User: The target is a LytTR family DNA-binding domain-containing protein from Bacteroidaceae.

Target sequence: MTIPNVSIPLSDILYIEALGNYVKIVRISGGHVLTRSNLKAIADLLPDEAFLRIHRSYVIAVGRVEQFTKNQVKLTGKDVVLPIGDCYAAQVIAVLSGSV

Starting nanobody, numbered sequentially: QVQLVESGGGVVQPGRSLRLSCAASGSISSIGVMGWYRQAPGKQRELVASIFSEIDETNYADSVKGRFTISRDNSKNTMYLQMNSLKPEDTAVYYCYASDDAPVDSNRLPEDPYWGQGTQVTVSS

Modelled complex:
């Protein structure tokens, strides 16, 4: 399973950031890929259990969450802190607090 | 059908600065990304910096972050690389490249890019 025209294993995706008409796919292994797409199109290709949209501009790998508050998510390995959008907060907290 | 012409290379002492230019001409309306690669003798080519045409998104190799700045003058179809605090390990032939729309991988060269002829940068004490 890969994003179209992008050769990144899903297991290597740390987070994805929307930048205008582009998305930036940040690797756990280092570096990133920029491609013309939008965050909704990318999120629709990703397995729901592994990736979570937390902001109009961010999708994260759920398995890489180190800590979270009601406003922010800290991801492992790079000291990355990303905001949780107000419209996403209830869903994000439910998913990240879940022990299912 | 894109031509790229680099300029601005030269010989400088460590700690000094250079500014490289890359002028694009031809069928440039489809170019989505431009950037710089460099190749030192006996080494593989490495990405130095890239910039996307529609957004202010830039990318830098770790070895040049904080020292080099890529920018673009859309009115002249020209890209620049400001290289500050130059080190001997920055010595290389610097190649401007351009590519159609993404994807662009920070860790590898785009497929079928347009290339400039290269400009030598030598940092020696």
């Amino acid at each position: 399973m890969t994003i179209p025209n992008v050769s990144i294993p899903l297991s290597d995706i740390l987070y994805i950031e929307a930048l205008g008409n582009y998305v930036k796919i940040v690797r756990i292994s280092g570096g990133h890929v920029l491609t013309r797409s939008n965050l909704k199109a990318i999120a629709d290709l990703l397995p729901d259990e592994a990736f979570l949209r937390i902001h109009r501009s961010y999708v994260i790998a759920v398995g890489r969450v180190e800590q979270f508050t009601k406003n922010q998510v800290k991801l492992t390995g790079k000291d990355v802190v990303l905001p949780i959008g107000d419209c996403y907060a209830a869903q994000v907290i439910a998913v990240l607090s879940g022990s299912v | 059908q894109v031509q790229l012409v680099e300029s601005g290379g030269g010989v400088v002492q460590p700690g000094r600065s250079l500014r490289l230019s890359c002028a694009a001409s031809g069928s440039i309306s489809s170019i989505g990304v431009m950037g710089w690669y460099r190749q030192a003798p006996g080494k593989q080519r490495e990405l130095v910096a890239s910039i996307f045409s529609e957004i202010d998104e830039t990318n830098y190799a770790d070895s040049v972050k904080g020292r080099f700045t890529i920018s673009r003058d859309n009115s002249k179809n020209t890209m620049y690389l400001q290289m500050n605090s130059l080190k001997p390990e920055d010595t290389a032939v610097y190649y401007c490249y351009a590519s159609d729309d993404a994807p662009v991988d920070s860790n590898r060269l785009p497929e079928d890019p347009y290339w400039g002829q290269g400009t030598q940068v030598t940092v020696s004490s």

Expert: All structures and binding outcomes here are computational predictions, and none has been measured.

User: The first design puts tyrosine in place of the binder's Phe52, aspartate in place of Ser106 and proline in place of Asn107. Phe52 rests against target Tyr22 and Leu34, while Ser106 and Asn107 hydrogen-bond to the backbone of target His32 and Gly30, respectively. Is binding enhanced?

Expert: No, predicted binding is greatly diminished. No reliable pose emerges, and any of the changes could be responsible. The starting design remains the reference.

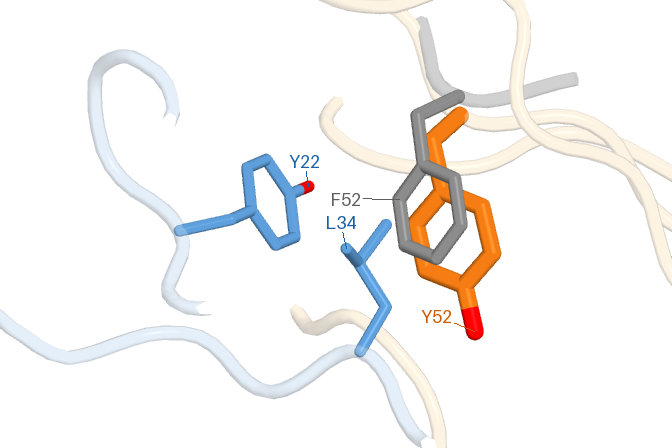
Tyrosine in place of Phe52 beside target Tyr22 and Leu34, with the old side chain gray, the new orange and the target blue. Dashes in these pictures mark polar contacts in a single prediction; only those that persist from model to model count as bonds in the text.

User: Tell me whether leucine in place of Asn59, which lies against target His32, affects binding.

Expert: It seems to: predicted binding weakens sharply, and the pose becomes uncertain. This edge of CDR2 may need a small polar group beside the histidine.

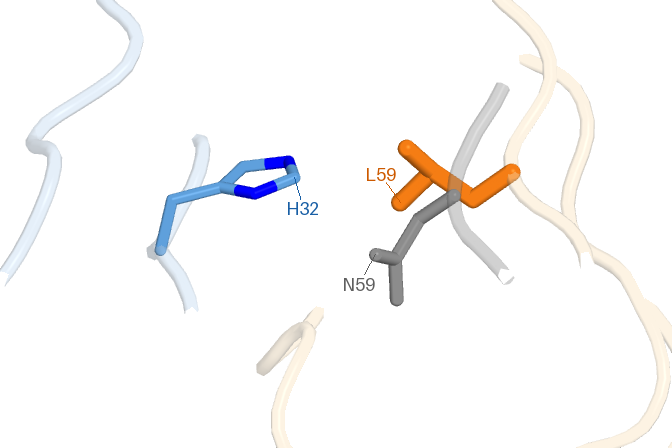
Leucine in place of Asn59, near target His32.

User: Consider glutamate in place of Ala102, a CDR3 residue that only grazes target Leu34. Does it raise, lower or preserve binding?

Expert: It raises predicted binding and becomes the reference. Glu102 lies against target Thr35 and Arg36, hydrogen-bonding to Thr35 and the backbone of Arg36. The longer, polar side chain probably reaches partners that alanine cannot. Binder Pro103 also gains contact with target Val33, though Glu54 loses a hydrogen bond to target Asn21 and Asp101 its salt bridge to Arg36.

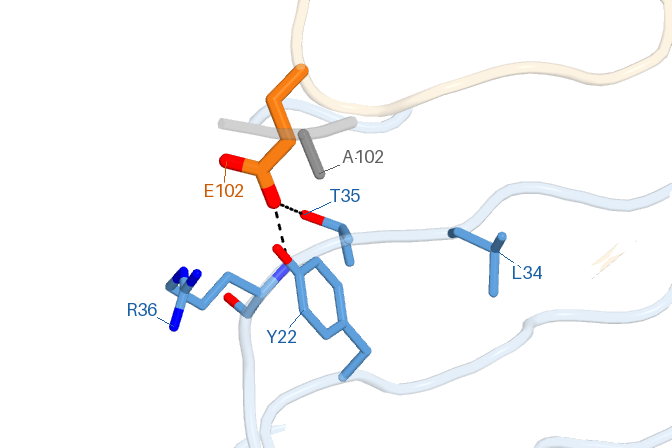
Glutamate in place of Ala102, with target Tyr22, Leu34, Thr35 and Arg36.

User: Take asparagine in place of Phe52 and histidine in place of Ser106, which contact target Tyr22 and Leu34, and His32, respectively. Does this design bind less or more avidly than the reference?

Expert: Far less avidly, by prediction, with no dependable pose. Asparagine may suit the hydrophobic patch poorly, or histidine may crowd the serine's site.

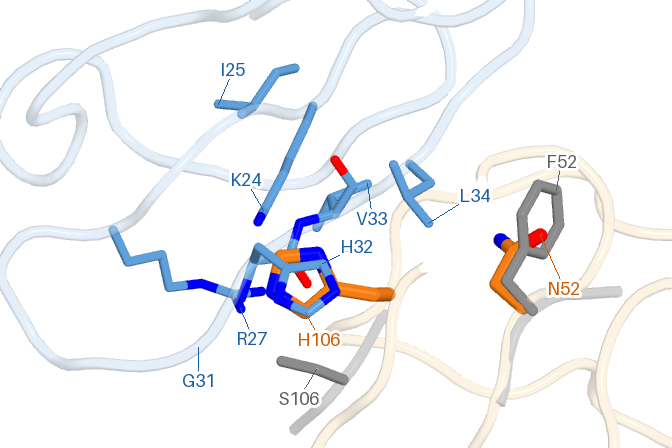
Histidine in place of Ser106 and asparagine in place of Phe52, laid onto the reference pose near target His32 and Leu34.

User: The backbones of Val104 and Ser106 pair with those of target Leu34 and His32. Are proline in place of Val104 and threonine in place of Ser106 likely to make the binder stickier?

Expert: No, it is predicted to be much less sticky, and its placement is unresolved. Proline lacks a backbone NH and could disrupt pairing with the target strand, though threonine may contribute too.

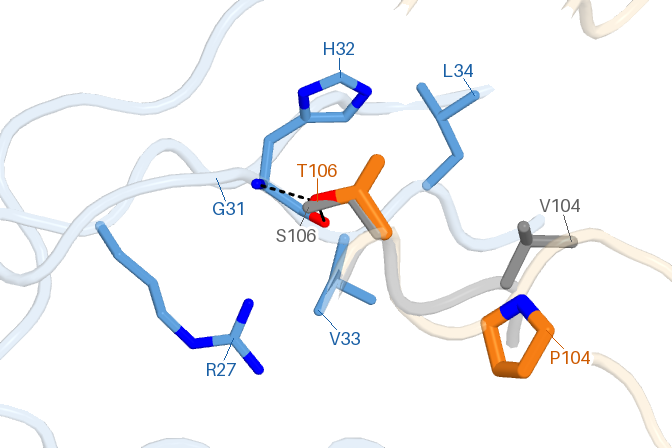
Threonine in place of Ser106 and proline in place of Val104, along target His32, Val33 and Leu34.

User: Summarise the consequence of leucine in place of Glu54 and alanine in place of Glu102. Glu54 hydrogen-bonds to target Tyr22 and forms a salt bridge with Arg36; Glu102 bonds to Thr35 and Arg36.

Expert: Greatly reduced predicted binding, without a trustworthy pose. Removing both acids near the positive Arg36 plausibly costs polar anchoring.

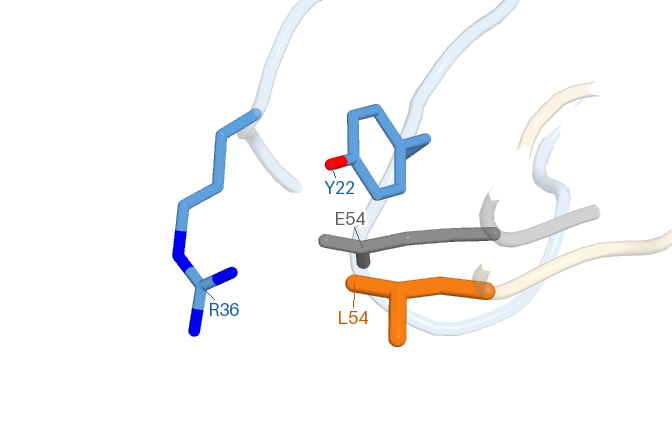
Leucine in place of Glu54, beside target Tyr22 and Arg36.

User: Is binding enhanced by valine in place of Phe52 and asparagine in place of Asp112? Phe52 touches target Tyr22 and Leu34; Asp112 has no lasting target contact.

Expert: Yes, predicted binding is enhanced, making this the reference. Val52 keeps both contacts, so an aromatic ring appears unnecessary, and Asn112 still has no steady partner. Binder Glu54 loses its hydrogen bond to target Tyr22, and Pro103 its contact with Thr35. These contacts don't explain the gain, and neither change can be credited alone.

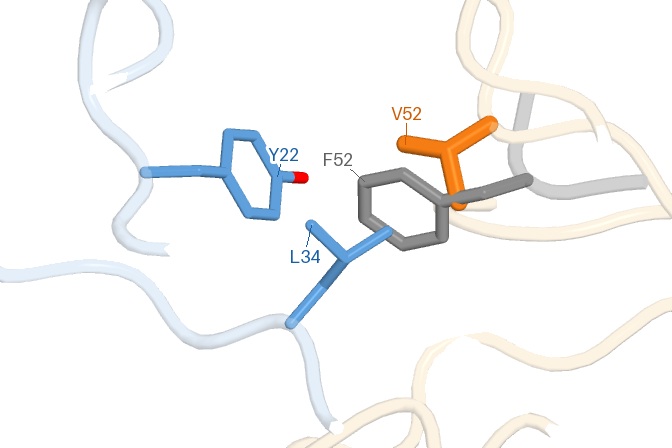
Valine in place of Phe52, against target Tyr22 and Leu34.

User: Tell me whether isoleucine in place of both Val52 and Glu102, with histidine in place of Pro103, affects binding. Val52 meets target Tyr22 and Leu34, Glu102 bonds to Thr35 and Arg36, and Pro103 touches Val6 and Val33.

Expert: It seems to: modelled binding weakens greatly. Ile52 keeps the same partners, and Ile102 touches target Tyr22 and Arg36 without the glutamate's hydrogen bonds. His103 keeps Val6, leaves Val33 and hydrogen-bonds to Thr35, while binder Glu54 no longer rests on Tyr22. The new contacts may be poor substitutes for those lost.

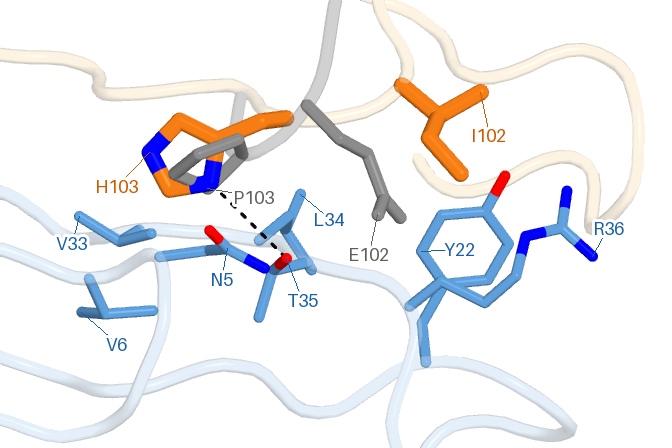
Histidine in place of Pro103 and isoleucine in place of Glu102, near target Val6, Tyr22, Thr35 and Arg36.

User: Consider threonine in place of Ser106 and glutamine in place of Asn107, which bond to the backbone of target His32 and Gly30. Does that raise, lower or preserve binding?

Expert: It lowers predicted binding substantially. Both new residues keep the old contacts, so these offer no explanation. The stretch may simply accommodate extra bulk poorly.

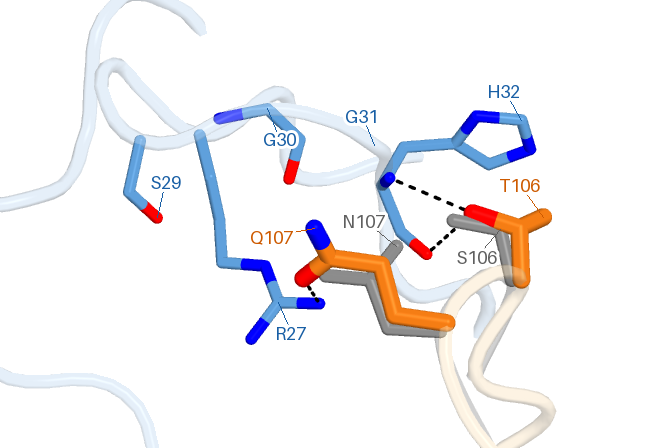
Threonine in place of Ser106 and glutamine in place of Asn107, beside target Gly30 and His32.

User: Asp105 forms a salt bridge with target Arg27 and touches Val33, while Ser106 pairs with His32. With glutamate in place of Asp105 and proline in place of Ser106, is binding less or more avid?

Expert: Much less avid, the prediction says, with no clear pose. Glutamate keeps the charge but lengthens the reach, and proline removes both a hydroxyl and a backbone NH. Either could upset the pairing.

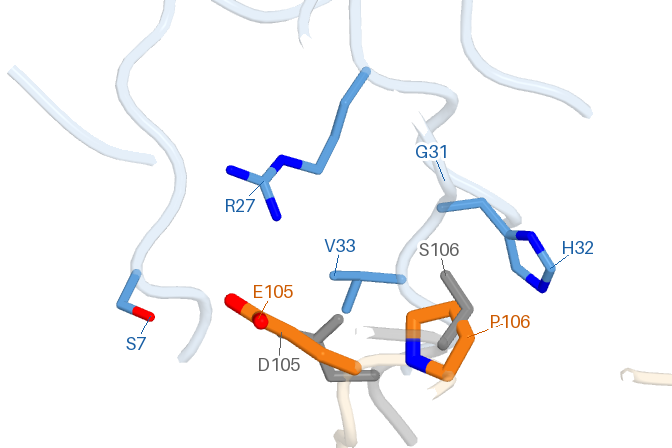
Glutamate in place of Asp105 and proline in place of Ser106, near target Arg27, His32 and Val33.

User: Is the binder likely stickier with asparagine in place of Asp105 and aspartate in place of both Ser106 and Asn107? The originals engage target Arg27, His32 and Gly30, in that order.

Expert: No, it is expected to be far less sticky, and no convincing pose appears. The charge facing Arg27 is gone, and the new acids may be poor partners for the target's backbone carbonyls.

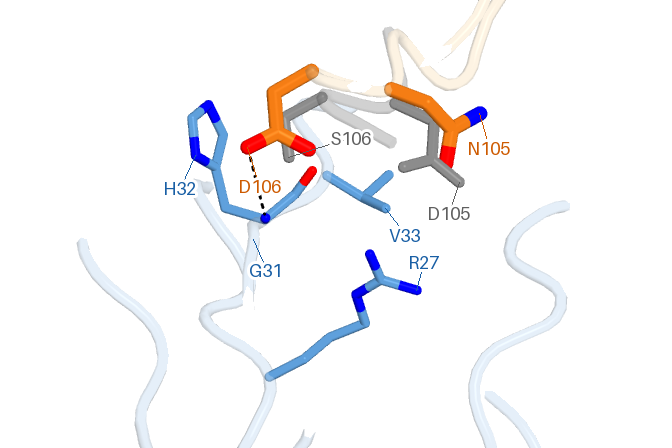
Aspartate in place of Ser106 and asparagine in place of Asp105, near target Arg27 and His32.

User: Summarise the effect of serine in place of Val52, aspartate in place of Glu57 and asparagine in place of Ser106. Val52 touches target Tyr22 and Leu34, Glu57 touches Leu34 and forms a salt bridge with Lys24, and Ser106 bonds to His32.

Expert: Strongly reduced predicted binding, with an uncertain pose. Less hydrophobic cover for Leu34 or disturbed pairing at His32 could each account for it.

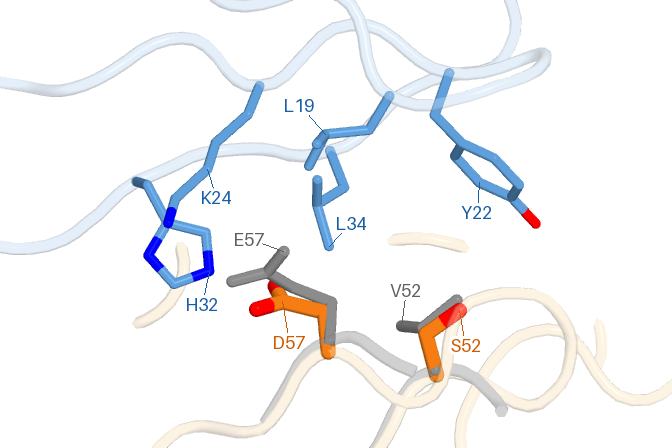
Aspartate in place of Glu57 and serine in place of Val52, laid onto the reference pose near target Tyr22, Lys24 and Leu34.

User: Is binding enhanced by just asparagine in place of Asp105 and aspartate in place of Ser106, the partners of target Arg27 and His32?

Expert: No, computed binding is greatly diminished, and the pose is unreliable. Moving the acid along by one residue appears harmful even with binder Asn107 intact.

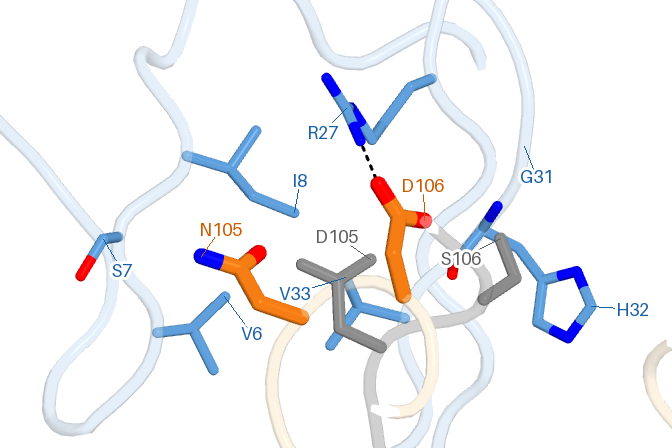
Aspartate in place of Ser106 and asparagine in place of Asp105, with target Arg27, His32 and Val33.

User: Tell me whether alanine in place of Ser106 and phenylalanine in place of Asn107 affect binding. The originals bond to the backbone of target His32 and Gly30.

Expert: They seem to: predicted binding weakens drastically, with no settled pose. Neither new side chain can make those hydrogen bonds, which may be why.

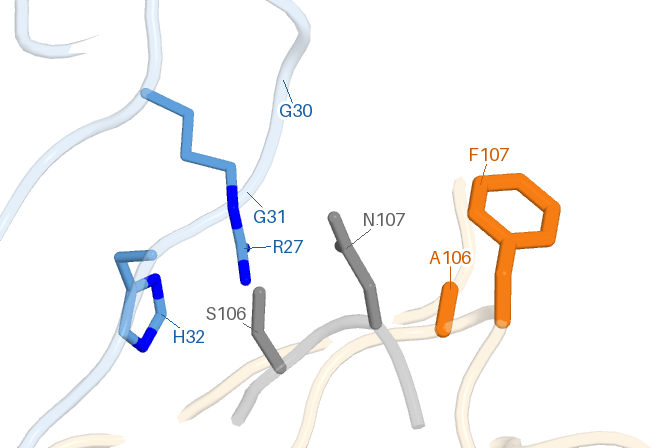
Alanine in place of Ser106 and phenylalanine in place of Asn107, laid onto the reference pose near target Gly30 and His32.

User: Consider glycine alone in place of Ser106, which bonds to target His32 through both backbone and side chain. Does it raise, lower or preserve binding?

Expert: It lowers predicted binding steeply and leaves no credible pose. This isolates the serine's importance. Glycine can still make backbone bonds, so the loss probably reflects the missing side chain or a floppier loop.

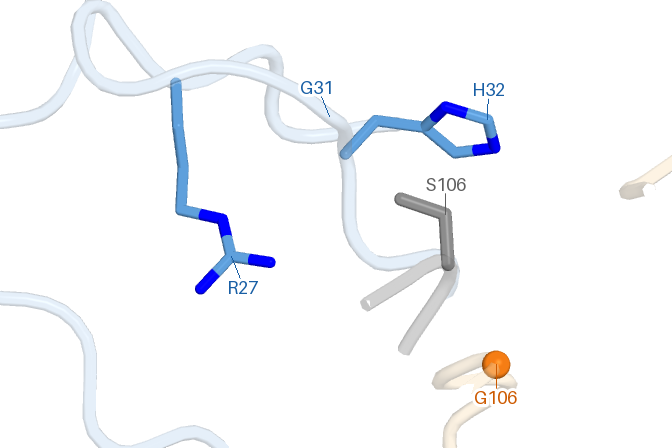
Glycine in place of Ser106, near target Arg27, Gly31 and His32.

User: Take valine in place of both Glu57 and Pro103, with isoleucine in place of Val104. Glu57 contacts target Lys24 and Leu34, Pro103 touches Val6 and Val33, and Val104 pairs with the Leu34 backbone. Is binding less or more avid?

Expert: More avid, as modelled, and this becomes the reference. Val57 keeps target Leu34 but gives up the Lys24 salt bridge, Val103 touches Ile3 and Val6, and Ile104 retains the backbone bond. Binder Glu102 no longer rests against Arg36. These branched hydrophobic residues may suit the nonpolar surface and strand pairing, though their contributions can't be separated.

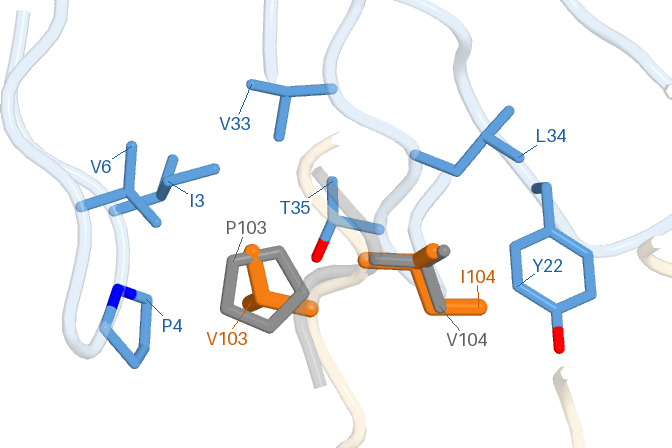
Valine in place of Pro103 and isoleucine in place of Val104, near target Ile3, Val6 and Leu34.

User: Are phenylalanine in place of Val52, threonine in place of Val57 and glutamine in place of Ser106 likely to make it stickier? Both valines touch target Leu34, Val52 also meets Tyr22, and Ser106 bonds to His32.

Expert: No, it is predicted to be much less sticky, with no reliable placement. Losing Ser106 is a plausible cause, given the glycine result, but the other changes may add to it.

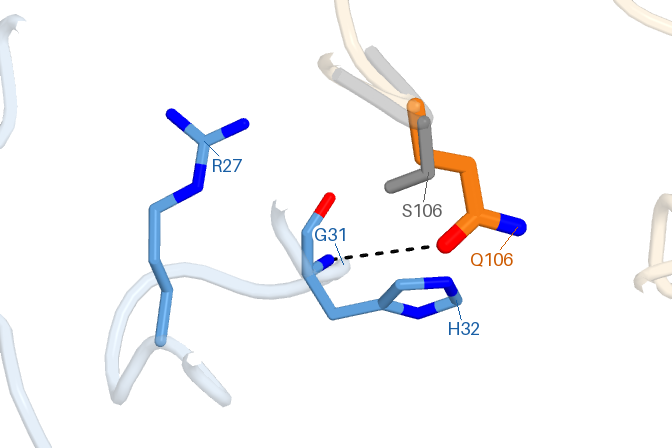
Glutamine in place of Ser106, near target Arg27, Gly31 and His32.

User: Summarise the consequence of glutamine in place of Ile104, whose backbone pairs with target Leu34.

Expert: Reduced predicted binding, so the reference stays. Gln104 keeps the backbone bond, and the contacts don't explain the decline. A branched hydrophobic residue may hold the strand shape better.

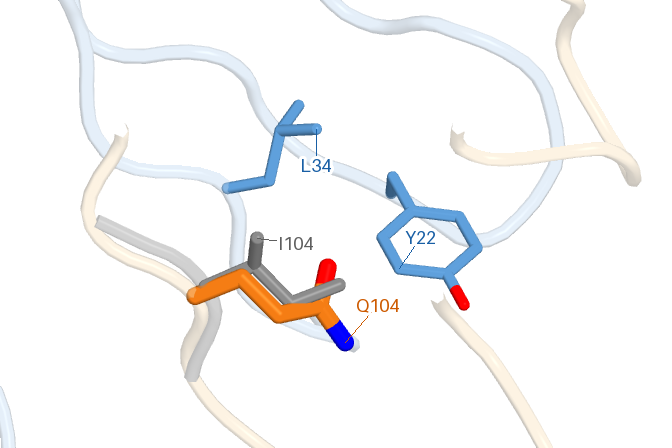
Glutamine in place of Ile104, near target Tyr22 and Leu34.

User: Which design is best overall?

Expert: The one carrying Val52, Val57, Glu102, Val103, Ile104 and Asn112. It is predicted to bind far better than the start, with a confidently modelled interface.

Its sequence is: QVQLVESGGGVVQPGRSLRLSCAASGSISSIGVMGWYRQAPGKQRELVASIVSEIDVTNYADSVKGRFTISRDNSKNTMYLQMNSLKPEDTAVYYCYASDDEVIDSNRLPENPYWGQGTQVTVSS

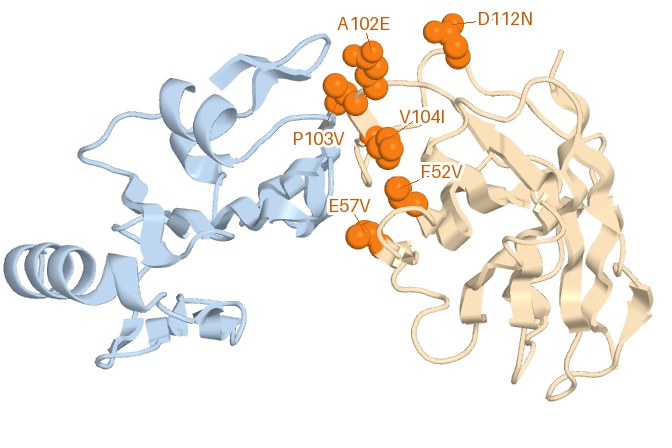
The final complex, with the target pale blue, the binder pale orange and side chains that differ from the start as orange spheres.

User: What does this target want from a binder?

Expert: The predictions favor a CDR3 that pairs with the target strand at His32 and Leu34 through binder positions 106 and 104. They favor serine at 106 and a branched hydrophobic residue at 104. Around these, the best design keeps Asp105 facing target Arg27 and Asn107 bonded to Gly30, while Val103 covers Ile3 and Val6. Glutamate at 102 helps when introduced, though it is not among the steady contacts in the final model.

In CDR2, the favored arrangement has hydrophobic Val52, Ile55 and Val57 over the target patch of Leu19, Tyr22 and Leu34, with acidic Glu54 beside Arg36 and polar Asn59 against His32.

The clearest changes to avoid, each predicted to weaken binding alone, are glycine at 106, leucine at 59 and glutamine at 104. Every other design that replaces Ser106 also fares far worse, as do those altering Glu54, Asp105 or Asn107, or putting proline at 104, though that evidence comes only from combined changes.